The target is a CopG-family ribbon-helix-helix protein from a Spirochaetaceae bacterium. The site lies along an exposed β-strand and takes in neighbouring strands, a long loop and part of a helix.

Target sequence: MPVEGTMGSTTRFGVSMDGDLVELLDQFAVAGGHANRSEALRSLVRNELTSDTSVGDGDDVVGIVTLIYRTGKRLPSVAVSAYPSLRISANLQLHIERQSCIKLLVVQGTAGDVRGWAARLTSRQGVIGRLTICATGEILRELRR

Starting minibinder, 78 residues: DNPIDLITTLESFQKVLAEYPSITAVPYLLKDGSYIYKVYYDDDYPSRKYAYFHRIGDKVTRISSSEFEILKKLVKNQ

Predicted starting complex, target first:
Amino acid sequence: MPVEGTMGSTTRFGVSMDGDLVELLDQFAVAGGHANRSEALRSLVRNELTSDTSVGDGDDVVGIVTLIYRTGKRLPSVAVSAYPSLRISANLQLHIERQSCIKLLVVQGTAGDVRGWAARLTSRQGVIGRLTICATGEILRELRR
Amino acid sequence: DNPIDLITTLESFQKVLAEYPSITAVPYLLKDGSYIYKVYYDDDYPSRKYAYFHRIGDKVTRISSSEFEILKKLVKNQ
Repeated sequence: MPVEGTMGSTTRFGVSMDGDLVELLDQFAVAGGHANRSEALRSLVRNELTSDTSVGDGDDVVGIVTLIYRTGKRLPSVAVSAYPSLRISANLQLHIERQSCIKLLVVQGTAGDVRGWAARLTSRQGVIGRLTICATGEILRELRR
Repeated sequence: DNPIDLITTLESFQKVLAEYPSITAVPYLLKDGSYIYKVYYDDDYPSRKYAYFHRIGDKVTRISSSEFEILKKLVKNQ
């Protein structure tokens, strides 16, 4: 009889996955240094559930916008009056071979302004884009010292 | 017409960078705490045309390429 009332709350369950997906999960586990498939799954679930869904629109954040697109494409302008708290802390542009550009933008502002502004860039046709919220108000206060 | 021509303050610089994501500004920190910048459009490939700026506090002044090279000798190295 397991001592369920006195142990940490661990629940066991099984899943069925396509073999190709399991192979990708195992590759992720190796690349991430996870000891086993279960640890890799826990990490993926935790990261997805804690990414930007717990951050309120009024919270101060630092975000990174990564954009990949073809060399020679000019990204459309973005009207910024709707995002008054937005500040660009850094920008970086690199050419990957002769065919692709990577643009990396480190930004600060309220989560609402950062998400709204970033969506204008990441949603564009011909752009592979991602916003990562990488710091919140507590972390920002620590970085200021 | 050219958004780079709108840059005269730190505030307008920030607005241009946020509004025109195809503009890149490369900063160089000078020994006196000011910055100079090399600014260009990402899609100016394979040749690039640069604009140059000197920032002291909130004021941003466009400078020539020769003035940029003179000031670049004052970049903080350590």

All structures and binding effects described here are computed, not measured.

At the start, the binder's first helix lies against target R87, I88 and V80, its first strand runs by target N91, and the loop after its second strand meets target R74 and K103. Each design is made from, and compared with, the best so far, called the incumbent.

## Design 1: Y35→E and R48→Y

Together, Y35→E and R48→Y are a predicted gain for binding. Binder R48, in a loop, has no lasting target contact, whereas tyrosine there hydrogen-bonds to target Q93 and H95. The backbone of binder I23 also gains a hydrogen bond to target N91. Position 35, on the second strand, makes no stable contact either way, so the tyrosine is the likelier contributor, though neither substitution is tested alone. Both are carried forward.

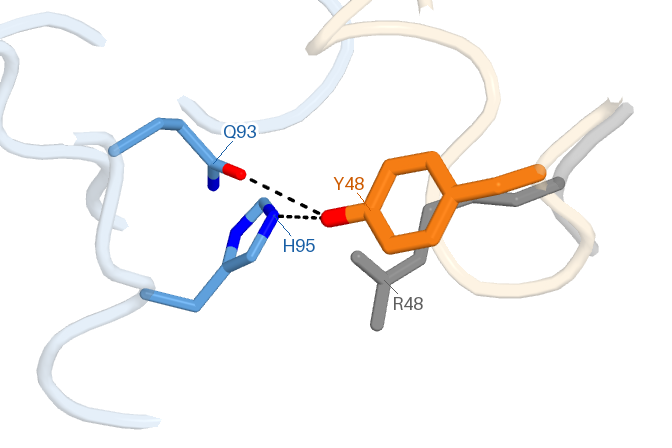
R48→Y beside target Q93 and H95, with the old side chain gray, the new one orange and target residues blue. Throughout, dashed lines are the polar contacts of just the one model drawn; the text counts only contacts that most of the models share.

## Design 2: L17→F and E19→F

The modelled outcome of L17→F with E19→F is a greatly destabilized complex. In the incumbent's first helix, L17 rests on target I88, while E19 lies against target V80 and shares a backbone hydrogen bond with V78. The variant cannot be placed reliably, so its contacts are unknown. Two aromatic rings may be too bulky for this part of the helix. Neither is kept.

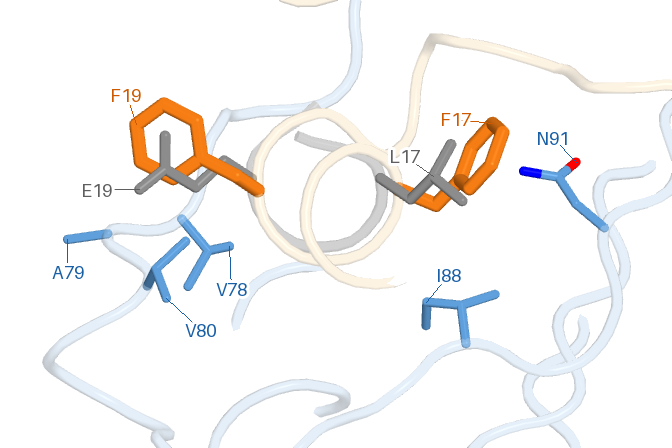
L17→F and E19→F with target V78, A79, V80, I88 and N91.

## Design 3: Q14→M

Owing to Q14→M, the complex is predicted to weaken. Q14, in the binder's first helix, touches target R87 and I88 and hydrogen-bonds to the I88 backbone. Methionine retains only the R87 contact, and binder Y48 also loses its bond to target Q93. The glutamine amide probably anchors the helix in a way that a nonpolar chain of similar length cannot. The incumbent stays.

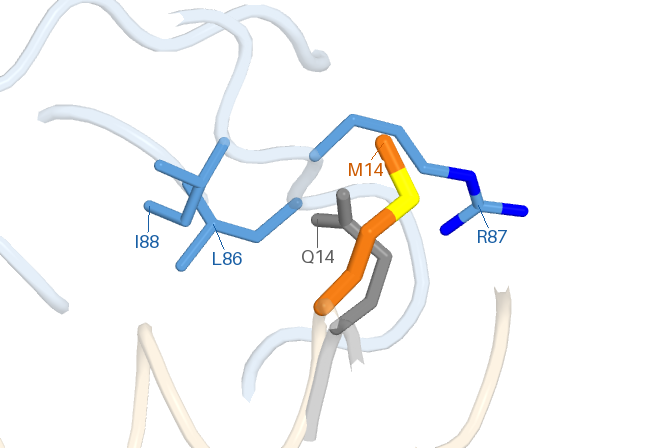
Q14→M with target L86, R87 and I88.

## Design 4: T24→A and R55→V

For binding to the target, T24→A with R55→V is computed to be beneficial. On the binder's first strand, T24 contacts target Q93 and hydrogen-bonds to K103; alanine sits against target N91 instead. Binder A25 now pairs backbone to backbone with N91, and binder P21 adds a backbone bond to N91 and packing against target V78. Bonds from binder S22 to target L75 and binder I23 to target K103 are lost.

The smaller residue may let the strands pair more closely, although a contribution from position 55, on the third strand and without stable target contact, cannot be excluded. This design becomes the incumbent.

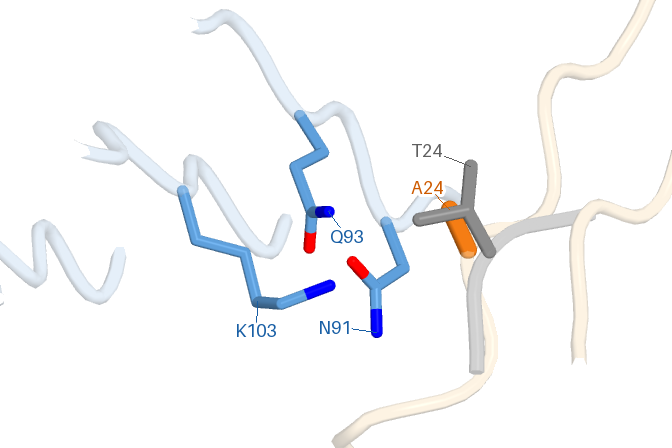
T24→A with target N91, Q93 and K103.

## Design 5: L17→F and A25→S

L17→F with A25→S amounts to a loss for predicted binding. Phenylalanine still meets target I88, but binder Q14 and A18 no longer pack there, and binder A24 leaves target N91. Serine adds a hydrogen bond to the N91 backbone, and binder S22 and D42 gain contacts, including a salt bridge from D42 to target K103. These do not compensate, perhaps because the ring crowds its helix neighbours off I88. The pair is dropped.

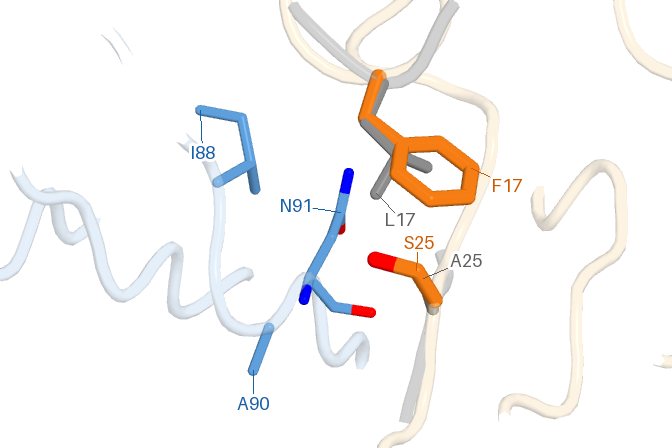
L17→F and A25→S with target I88, A90 and N91.

## Design 6: A25→S

In the prediction, A25→S alone leaves the complex about as stable as before. Serine preserves the first strand's backbone pairing with target N91 and adds a side-chain bond to that backbone. The new bond may only repay the cost of taking a hydroxyl out of water. This result points to L17→F as the main liability in design 5. The incumbent keeps alanine.

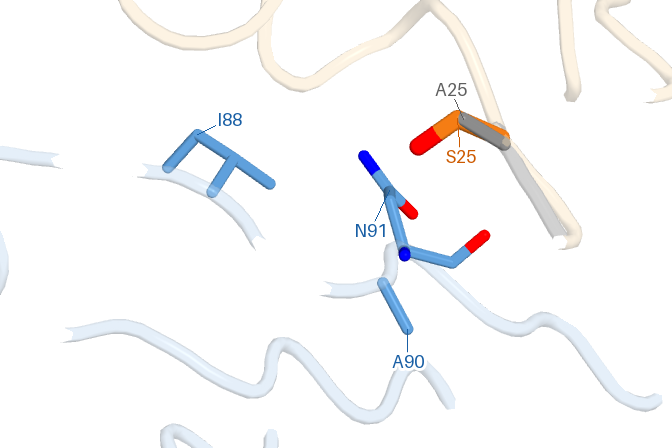
A25→S with target I88, A90 and N91.

## Design 7: Y41→F

With Y41→F, the modelled complex strengthens. In the incumbent, Y41 on the second strand has no persistent target contact; phenylalanine lies against target R74. Next door, binder D42 gains a hydrogen bond to target Y69, plus packing and a backbone bond with Q93, while binder A24 loses contact with target N91. Removing the hydroxyl plausibly lets the ring and adjoining loop settle better. The substitution is carried forward.

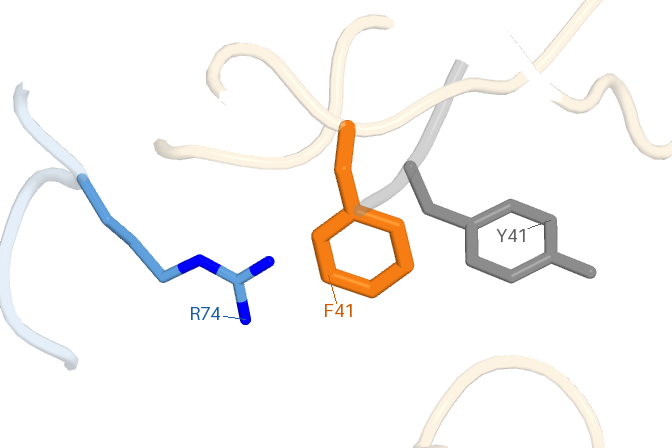
Y41→F with target R74.

## Design 8: A18→N

For predicted binding, A18→N is very harmful. This alanine in the binder's first helix nestles against target V80 and I88, its backbone hydrogen-bonded to target W117. With asparagine, no dependable bound arrangement emerges. A larger, polar side chain probably fits poorly in this tight, nonpolar spot. Alanine stays.

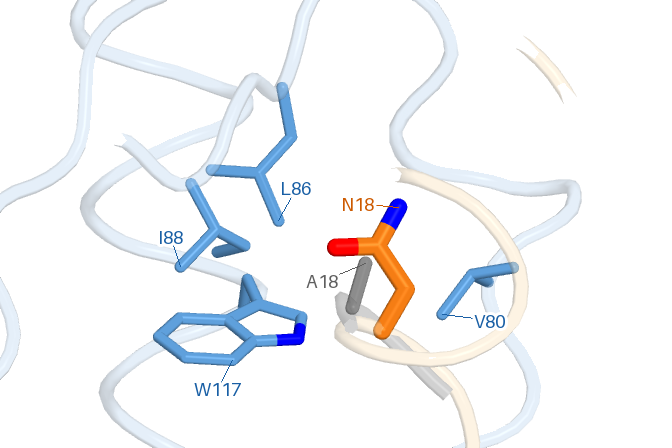
A18→N, laid onto the earlier design's pose, with target V80, L86, I88 and W117.

## Design 9: Y20→R and P27→I

Y20→R and P27→I together are a large predicted loss for binding. Binder Y20, in the loop after the helix, leans on target S77, and P27 in the binder's first strand covers target A90. The variant's position on the target is uncertain. Trading a ring for a positive charge could matter, as could losing proline's backbone restraint, but the effects cannot be separated. Neither is adopted.

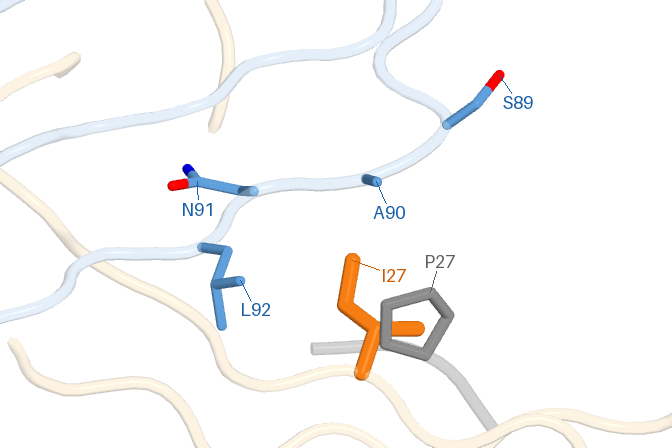
P27→I with target S89, A90, N91 and L92.

## Design 10: Y45→L

The computed outcome of Y45→L is a more stable complex. Binder loop residue Y45 lies against target T71, H95 and R98, whereas leucine only grazes T71 and G72. Binder S22 and Y37 gain hydrogen bonds to the backbones of target L75 and S89, respectively, while bonds from binder D42 to target Y69 and binder Y48 to target Q93 disappear. The local contacts do not explain the gain; the smaller residue may let the binder sit better elsewhere. This design becomes the incumbent.

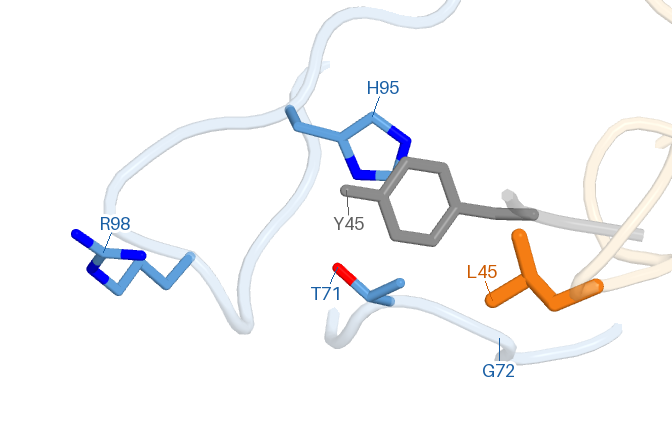
Y45→L with target T71, G72, H95 and R98.

## Design 11: D42→Q

Owing to D42→Q, the complex is expected to weaken sharply. Binder loop residue D42 forms a salt bridge with target K103 and meets Q93 through packing and a backbone hydrogen bond. Glutamine is longer and neutral, and the variant has no trustworthy placement. The short carboxylate appears to suit the nearby lysine, and it is retained.

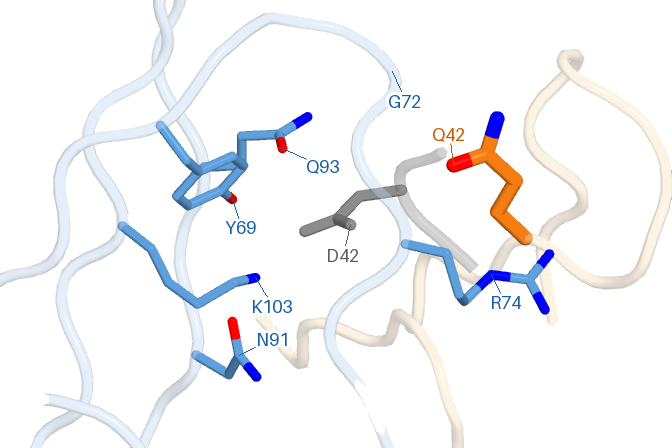
D42→Q, laid onto the earlier design's pose, with target residues including Y69, R74, Q93 and K103.

## Design 12: A25→S and D42→L

For modelled binding, A25→S with D42→L is strongly detrimental. The binder docks differently: its residue 25 pairs with the backbone of target S89 instead of N91, and its L42 merely brushes target L92, with the Q93 and K103 contacts gone. Since A25→S alone is neutral in an earlier background, losing the aspartate is the likelier cause. The incumbent stands.

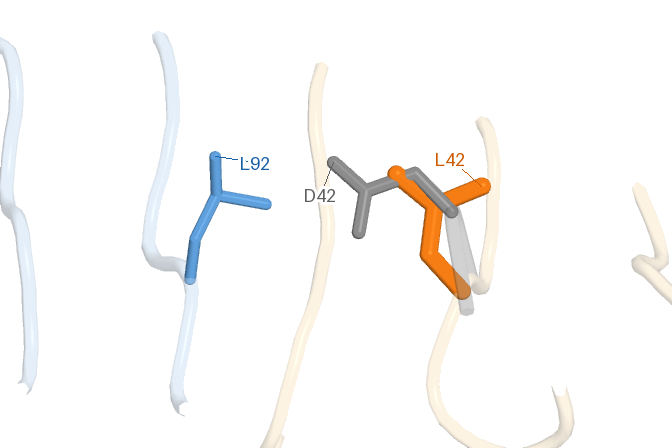
D42→L with target L92, the earlier binder laid onto this variant's pose.

## Design 13: L17→Q and L45→F

L17→Q with L45→F registers as a major loss for predicted binding. Binder L17 provides nonpolar contact with target I88, while binder L45 only skims target T71 and G72. No reliable complex is obtained for the variant. A polar amide may be a poor partner for I88, and a ring at 45 may undo the benefit of leucine, but neither is isolated. Both leucines stay.

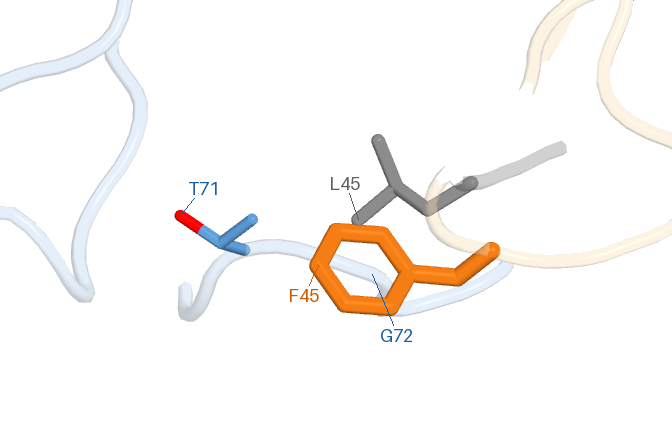
L45→F, laid onto the earlier design's pose, with target T71 and G72.

## Design 14: Q14→E and P27→M

The predicted outcome of Q14→E with P27→M is severe destabilization. In the incumbent, Q14 bonds to the backbone of target I88 and P27 rests on target A90; the variant's contacts cannot be assigned. Glutamate lacks the amide's hydrogen-bond donor, and methionine frees a backbone that proline restrains. Either could be responsible, and neither is kept.

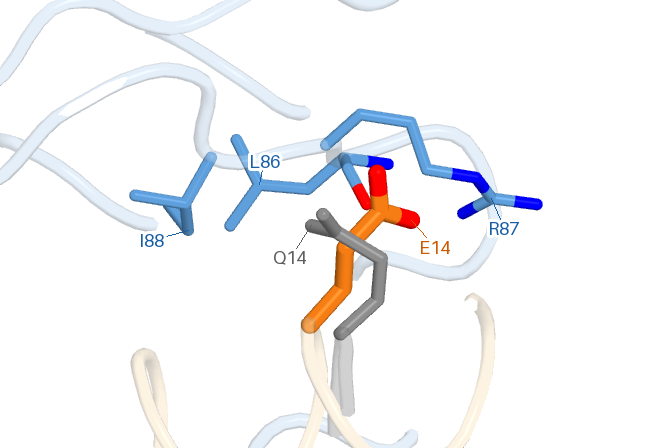
Q14→E, laid onto the earlier design's pose, with target L86, R87 and I88.

## Design 15: I23→L

After I23→L, the modelled complex holds about as well as before. Both residues, on the binder's first strand, hydrogen-bond to target N91 through their backbone, which probably explains why swapping similar side chains matters little. The incumbent keeps isoleucine.

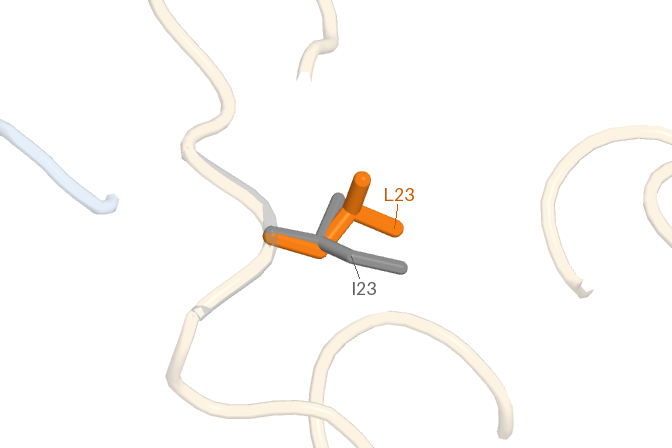
I23→L, with no target residue close enough to be drawn.

## Design 16: I23→L and A25→V

For binding to the target, I23→L with A25→V is predicted to be harmful. Both strand positions keep their backbone bonds to target N91, and valine adds packing against it, but binder Y37 loses its bond to the backbone of target S89. As I23→L alone is neutral, the branched valine probably disturbs the fit where alanine and serine do not. The pair is dropped.

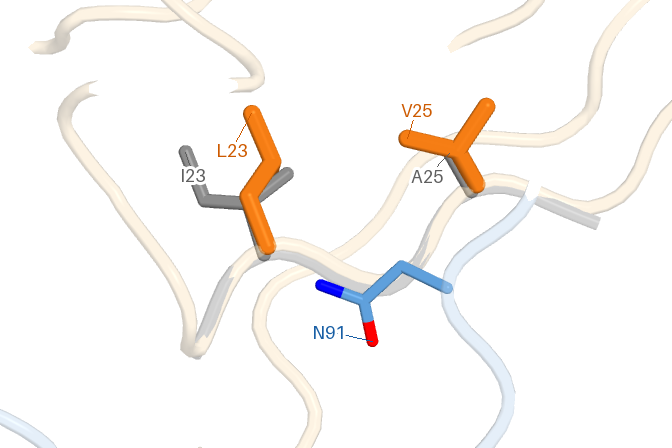
I23→L and A25→V with target N91.

## The resulting binder

The best overall is design 10, which carries T24→A, Y35→E, Y41→F, Y45→L, R48→Y and R55→V. It is predicted to bind far better than the start, and its interface is modelled with confidence.

Final sequence: DNPIDLITTLESFQKVLAEYPSIAAVPYLLKDGSEIYKVYFDDDLPSYKYAYFHVIGDKVTRISSSEFEILKKLVKNQ

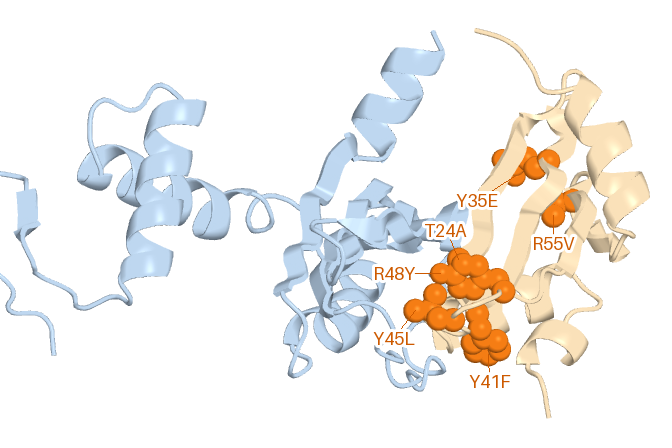
The whole final complex, with the target pale blue, the binder pale orange and side chains that differ from the start as orange spheres.

## What the target wants

The predictions favor a helix fitted closely around target I88: an amide at binder Q14 to bond with the target backbone, an aliphatic L17, and a small A18 beside target V80. In the following binder loop, P21 supplies nonpolar contact with target L75, V78 and L121.

Along the binder's first strand, they favor backbone bonding to target N91, with alanine or serine at 25 and, less certainly, alanine at 24. Position 23 accepts isoleucine or leucine. Binder P27 against target A90 seems worth keeping, though it is only ever replaced alongside another substitution.

Further along the binder, they favor aspartate at 42 for target K103, with D43 paired to target R74, phenylalanine over tyrosine at 41, leucine over tyrosine at 45, and probably tyrosine at 48. They argue against removing the charge at 42 or the amide at 14, and against extra bulk at 17 and 18 or branching at 25, where a local contact may come at the expense of its neighbours.